Side-chain edits in a nanobody against a LuxR family regulator

The target is a LuxR family two-component transcriptional regulator from Actinomycetes: MIVDDHEVVRRGIADVVAAAVGLEVVAEAGTAADAMRRGALLKPNVALIDLQLPDGTGIDVIRDLAQTSPETRTIVLTSFDDDDAVAAAVECGARAYVLKTVRGAEIVDVVRAVAAGRILLDDRTLTRRRQAHPDPTASLTASETKVLDLVAKGMTNRDIAEELGLAEKTVKNHVTSMLAKLGLSRRTQVIAWVASQHTTSWR

The starting binder is a nanobody, numbered sequentially along its chain: QVQLQESGGGLVQAGGSLRLSCAASGSISSRAFVTWYRQAPGKQREWVATMLSSGLKYYASSVEGRFTLSRDNAKNTVYLQMNSLKPEDTAVYYCNLVQDGVDYWGQGTQVTVSS

The predicted pose of the binder on its target:
Amino acid sequence: MIVDDHEVVRRGIADVVAAAVGLEVVAEAGTAADAMRRGALLKPNVALIDLQLPDGTGIDVIRDLAQTSPETRTIVLTSFDDDDAVAAAVECGARAYVLKTVRGAEIVDVVRAVAAGRILLDDRTLTRRRQAHPDPTASLTASETKVLDLVAKGMTNRDIAEELGLAEKTVKNHVTSMLAKLGLSRRTQVIAWVASQHTTSWR
Amino acid sequence: QVQLQESGGGLVQAGGSLRLSCAASGSISSRAFVTWYRQAPGKQREWVATMLSSGLKYYASSVEGRFTLSRDNAKNTVYLQMNSLKPEDTAVYYCNLVQDGVDYWGQGTQVTVSS
């Protein structure tokens, strides 16, 4: 089973898997709800699960399959090398993770290894990698950190200026600097970015 | 049938290096993949590293950055280069090959790291 909300990516992975000897695509799903329903019904041997889904997380799908189809072995698909997401997947019983940027032949190899009963993750690898991964907010000043929090709450530059006792131009400069340091181009991306940090901490 | 031969174990001082070899003979599938395990006395067998048929490599956290997988396809041999060895790396190292859902095991090779 292949679970990804992006049709082109999902179709491309499905085509590569279907072309591989000894593998069959029994289901595709674009949402967590559909993946849970199809997984419970079809009980696939292996599920490739994107962590970011429109109606939930891939972790929710992994947890549900652990109850409704305990023989299904799960592989996490991710666009990012995200140690928090991988740690959460291991806690839920995932057997491996793979970046979506790898070649189709490499995805097939991981599917075969997991189908053969291999676990290509350990808790110590994830903990060590997470500790070595830089905090994305470590380069923020104290003012930029305060501004990040208030922008994430949906406050305008004027509201933030009143809250912090700063000139509105000073707040605008902090927002611009904070966005650049986080690799973001627009303030509307901050809410989604902060949510992705909490989502990667996995409830 | 597949036979595996491990070699390259021995006694080494802490901070030293060894290279283990896993040579496979017989009918080897292009989809076969190789895993190294190790077992210290009185402990459970521990996963060390896996080389997939595509060349993807996975390492246990305890060895990442110190151990490196490589292979020679002409010799059907996978190598485990072990650098910066520590006394806790002392174990019998086992090579495992999987093809067509079947596990093949070597006899193991002893690695001893003295302080």

All structures and binding effects described here are predicted by computation, and none is measured.

The first trial makes the edit Asn96→Trp in the binder's CDR3, and the variant scores far below the starting design. Asn96 hydrogen-bonds to the target's Arg118, whereas with tryptophan no reliable binding pose emerges. Replacing a small amide with a bulky ring probably both removes the bond and crowds the site. The starting design remains the template, the best design so far and the one on which each edit is made.

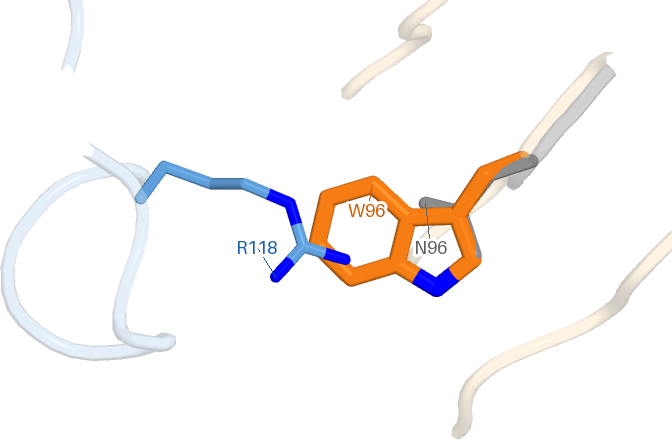
Asn96→Trp laid onto the template's pose near target Arg118, with the old side chain gray, the new one orange and target residues blue. Here and below, any dashes link polar atoms that lie close in one sampled model; the description keeps to bonds found in a majority of the models.

Tyr59→Asn, in CDR2, leaves predicted binding about the same. Neither residue makes a steady contact with the target, which may explain the tolerance. Elsewhere, the binder's Ser54 stops packing against the target's Asp109, at no evident cost. The template keeps Tyr59.

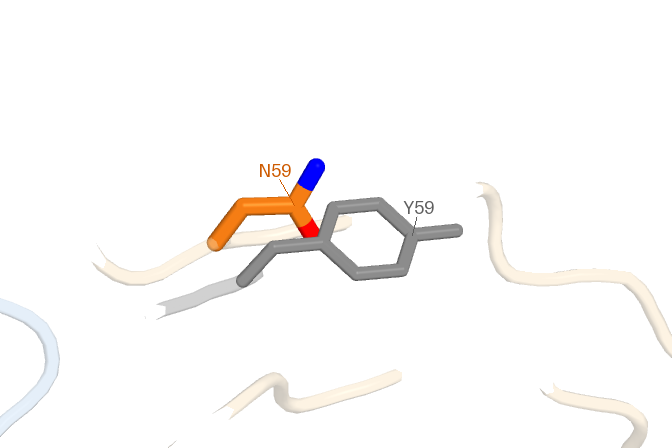
Tyr59→Asn, with no target residue close enough to be drawn.

Thr50→Ile, also in CDR2, is predicted to destabilize the complex greatly. Threonine rests against Leu120 in a target loop, and although isoleucine might seem a natural partner for leucine, the variant has no dependable pose. The position may need threonine's hydroxyl, its compact shape or both. The edit is dropped.

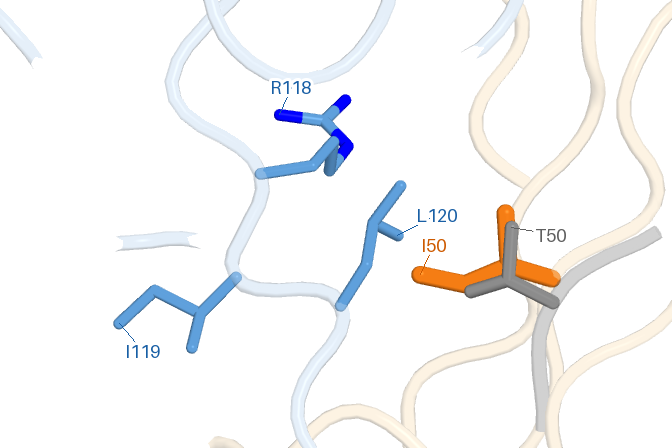
Thr50→Ile beside target Arg118, Ile119 and Leu120.

With Arg31→Glu in CDR1, the design scores level with the template. Arg31 lies against the target's Arg112, bringing two positive charges together, and glutamate replaces that arrangement with a salt bridge. The pairing looks more favorable, but water may screen these charges, or the bridge may only make up for lost packing. Arg31 is retained.

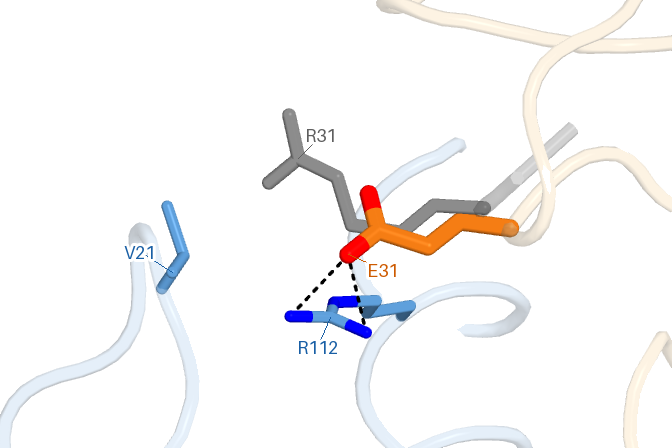
Arg31→Glu with target Val21 and Arg112.

Ser54→Arg, in CDR2, is predicted to bind better. Serine sits by Glu106 and Asp109 on a target helix, hydrogen-bonding to Asp109 through both side chain and backbone. Arginine keeps the backbone bond and the packing on Asp109, and forms a salt bridge with it. It gives up the Glu106 contact but reaches Ala105, packing against it and hydrogen-bonding to its backbone. A larger polar side chain that covers more of this acidic helix plausibly accounts for the gain. This variant becomes the template.

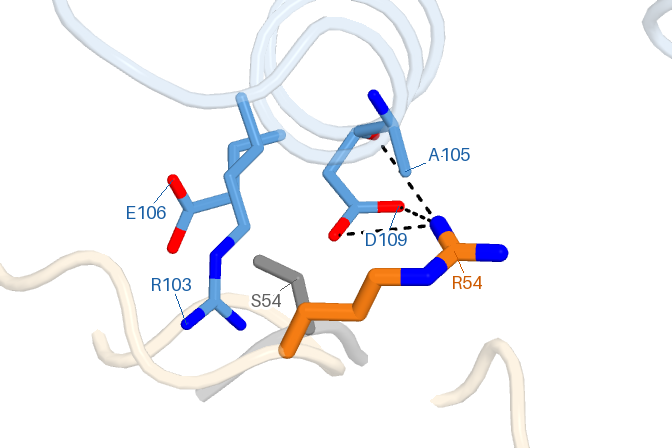
Ser54→Arg among target Arg103, Ala105, Glu106 and Asp109.

The CDR3 edit Asp103→Tyr is expected to give a much weaker binder. Aspartate forms a salt bridge with the target's Arg118, and the tyrosine variant cannot be placed on the target with confidence. A neutral ring is probably a poor substitute for the carboxylate that balances this arginine. Asp103 stays.

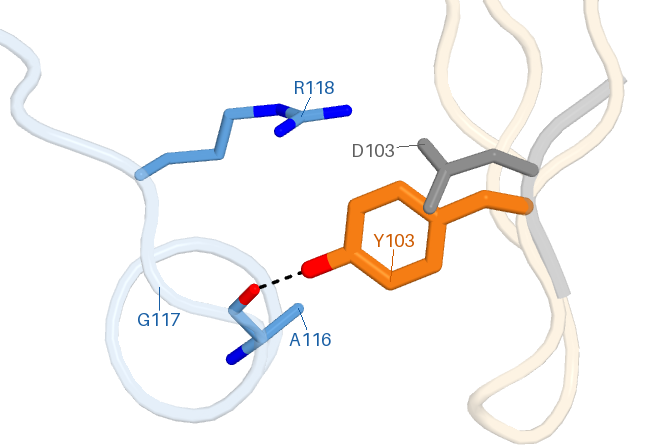
Asp103→Tyr near target Ala116, Gly117 and Arg118.

Thr50→Val in CDR2 scores far below the template. Threonine's contact with the target's Leu120 gives way to an uncertain pose, as it did with isoleucine. Valine is nearly the same size and shape as threonine, with a methyl in place of the hydroxyl, so bulk alone is an unlikely explanation. The hydroxyl appears to matter, perhaps within the nanobody itself, since no hydrogen bond from it to the target is seen. The template is unchanged.

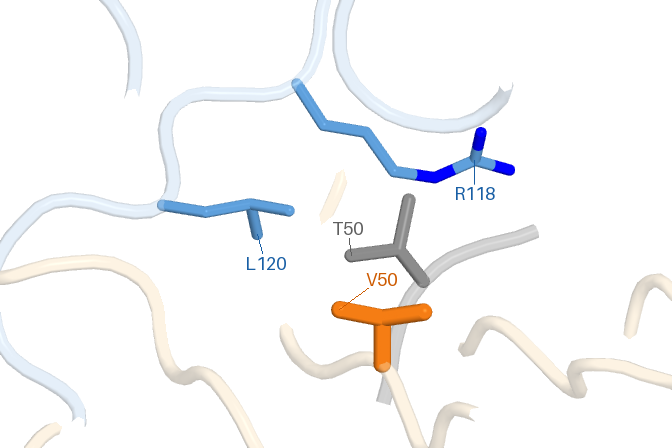
Thr50→Val beside target Arg118 and Leu120.

Shortening a CDR2 side chain with Tyr58→Thr is predicted to make binding much worse. In the template, tyrosine packs against the target's Val110 and Leu120 and hydrogen-bonds to the backbone of its Tyr97. With threonine, no convincing complex forms. The short side chain presumably cannot span the hydrophobic surface that the ring covers, and the edit is discarded.

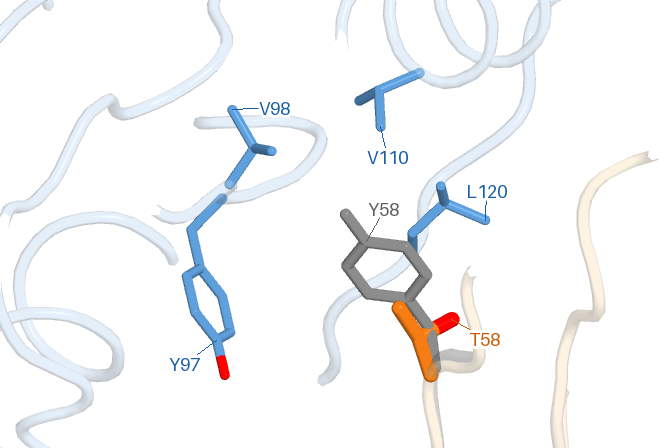
Tyr58→Thr laid onto the template's pose, with target Tyr97, Val98, Val110 and Leu120.

Leu56→Ile, in CDR2, yields a design expected to be a far weaker binder. Both isomers pack against the target's Glu106, but with isoleucine the nanobody shifts its pose. The retained contact does not explain the loss. One possibility is that branching next to the backbone disturbs the way CDR2 sits. Leucine is kept.

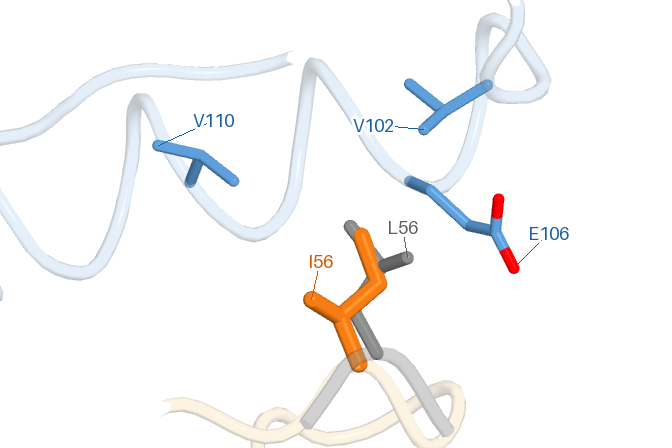
Leu56→Ile with target Val102, Glu106 and Val110.

At the same position, Leu56→Arg is predicted to destabilize the complex severely. Leucine's contact with the target's Glu106 might suggest room for a salt bridge, yet the arginine variant finds no reliable pose. The target's Val102 and Val110 are also nearby, so the site may call for a nonpolar side chain of leucine's particular shape. The template again keeps Leu56.

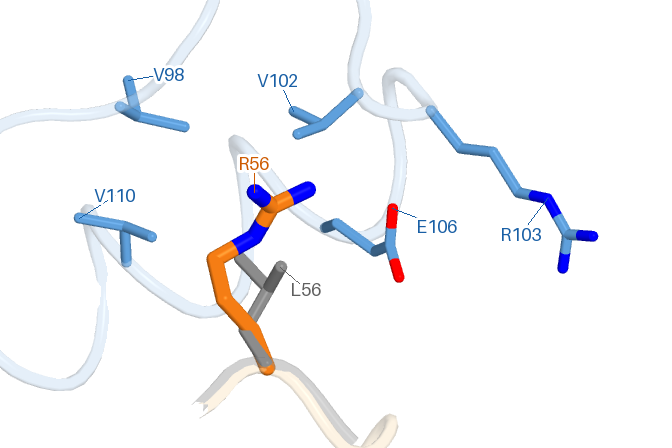
Leu56→Arg laid onto the template's pose, with target Val98, Val102, Arg103, Glu106 and Val110.

Tyr58→Phe in CDR2 scores above the template. Removing the hydroxyl gives up the hydrogen bond to the backbone of the target's Tyr97, but the ring still packs on Val110 and Leu120 and now meets the target's Val98 as well. The binder's framework residue Ser61 also gains a hydrogen bond to the target's Thr127. Taken with the threonine result, this suggests that the ring is what the site needs, and that it settles among nonpolar neighbors more easily without a polar tip. Phe58 joins Arg54 in the template.

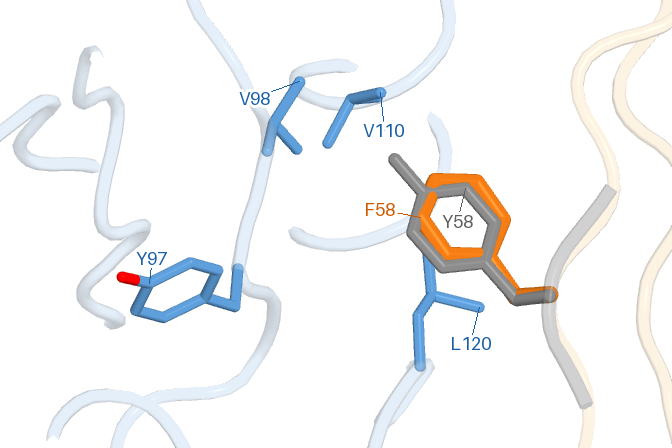
Tyr58→Phe among target Tyr97, Val98, Val110 and Leu120.

In the binder's CDR3, Val98→Tyr is predicted to stabilize the complex. Valine only grazes the target's Ala116 and Arg118, while tyrosine packs against both. The larger side chain seems to fill space that valine leaves open, and an aromatic face is well suited to lying along an arginine. Tyr98 is carried forward into the template.

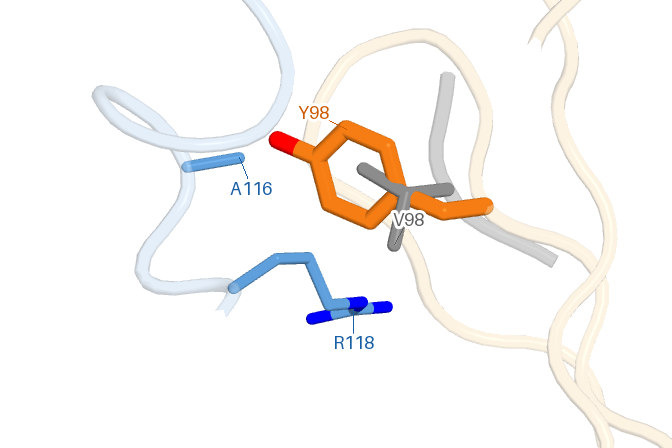
Val98→Tyr beside target Ala116 and Arg118.

The CDR2 edit Thr50→Leu is predicted to bind far worse. Where threonine packs on the target's Leu120, leucine leaves the pose unresolved. Isoleucine, valine and leucine differ in size or branching, but all lack a hydroxyl, which strengthens the inference that the polar group is needed. Thr50 remains.

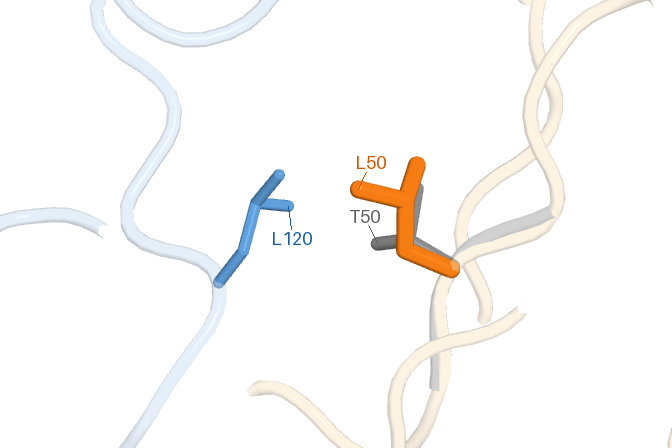
Thr50→Leu laid onto the template's pose beside target Leu120.

Leu52→Ile, in CDR2, scores far below the template. Isoleucine keeps leucine's contacts with the target's Asp109 and Val110 and adds one with Ala113. However, the binder's nearby Arg54 loses its packing and hydrogen bond at Ala105, along with its backbone bond to Asp109. The altered branching probably displaces the loop, costing more at position 54 than it gains at 52. The edit is not adopted.

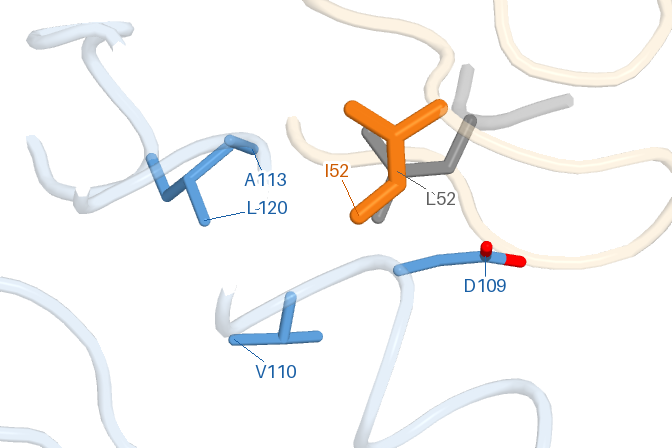
Leu52→Ile with target Asp109, Val110, Ala113 and Leu120.

With Leu52→His, the design is expected to be a much weaker binder. Leucine's packing against the target's Asp109 and Val110 is replaced by a pose too uncertain to interpret. Histidine could in principle bond to the aspartate, but its flat, polar ring likely fits poorly against the valine. Both substitutions point to a need for leucine's shape, and the template retains it.

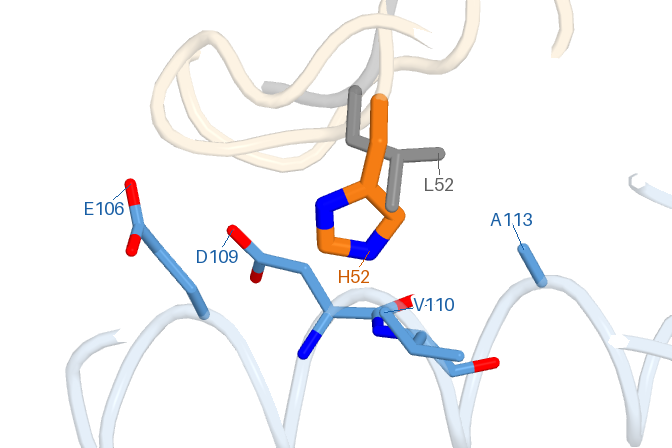
Leu52→His laid onto the template's pose, with target Glu106, Asp109, Val110 and Ala113.

Gln99→Asn in CDR3 makes no appreciable difference to predicted binding. Neither amide holds a lasting contact with the target, so shortening the side chain by one carbon presumably has little to disturb. Gln99 stays in place.

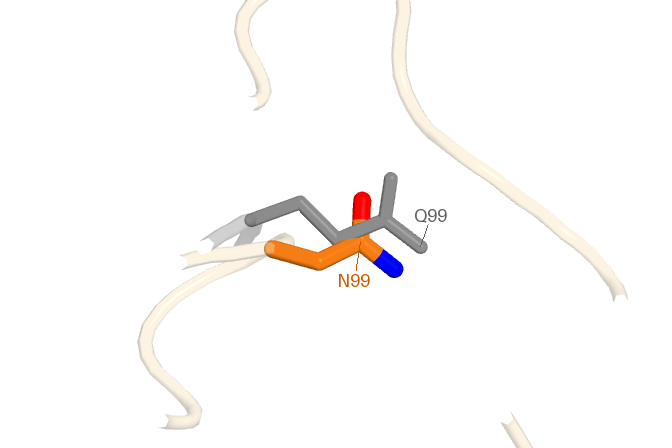
Gln99→Asn, with no target residue near enough to be shown.

Arg54→His, in CDR2, scores about even with the template. Histidine preserves the packing on the target's Ala105 and Asp109 and the backbone bond to Asp109. An ordinary hydrogen bond replaces the salt bridge, the bond to Ala105 is lost, and a backbone hydrogen bond to the target's Arg103 appears. The binder's Tyr98 also stops packing on Arg118. The salt bridge thus seems dispensable when a sizable polar residue still covers Ala105 and bonds to Asp109. The template keeps Arg54.

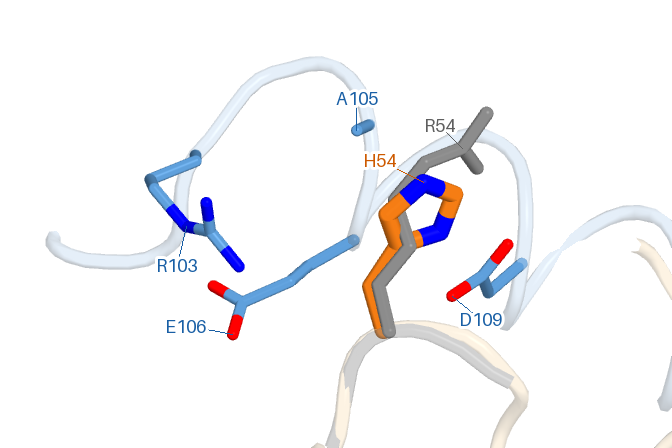
Arg54→His among target Arg103, Ala105, Glu106 and Asp109.

The best design overall carries Ser54→Arg + Tyr58→Phe + Val98→Tyr. Its interface is modelled with confidence, and it is predicted to bind far better than the starting nanobody.

Its sequence is: QVQLQESGGGLVQAGGSLRLSCAASGSISSRAFVTWYRQAPGKQREWVATMLSRGLKFYASSVEGRFTLSRDNAKNTVYLQMNSLKPEDTAVYYCNLYQDGVDYWGQGTQVTVSS

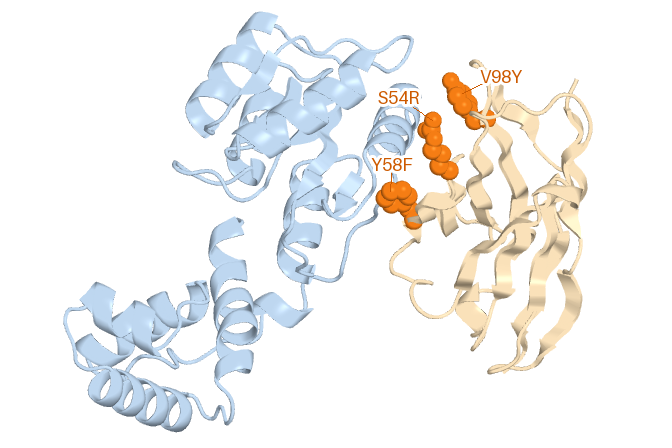
The whole final complex, with the target pale blue, the binder pale orange and the side chains that differ from the start as orange spheres.

Against this target, the predictions favor a CDR2 that fits closely along the helix bearing Ala105, Glu106, Asp109 and Val110. The binder's Ser53 hydrogen-bonds to Asp109, and position 54 does best with a larger polar residue, arginine or histidine, that engages both Asp109 and Ala105. Leucine is preferred at 52 and 56, and threonine at 50. Position 58 favors a nonpolar aromatic ring against the target's Val98, Val110 and Leu120.

The target's Arg118 is the other focus. The predictions favor surrounding it with a small hydrogen-bonding residue at binder position 96, a carboxylate at 103 and an aromatic side chain at 98 that also covers Ala116. Other modelled binder contacts go untested: Phe33 with Ala113 and Arg118, Trp47 with Leu120 and Leu121, Ser61 with Asp122, and Glu64 with Arg124.

The edits tried at binder positions 31, 59 and 99 make little predicted difference. The changes to avoid are bulky rings in place of Asn96 or Asp103, loss of the ring at 58, purely aliphatic side chains at 50, and replacement of either CDR2 leucine, even by its isomer. On this surface, neither a similar side chain nor a nearby opposite charge is enough to ensure a good predicted fit.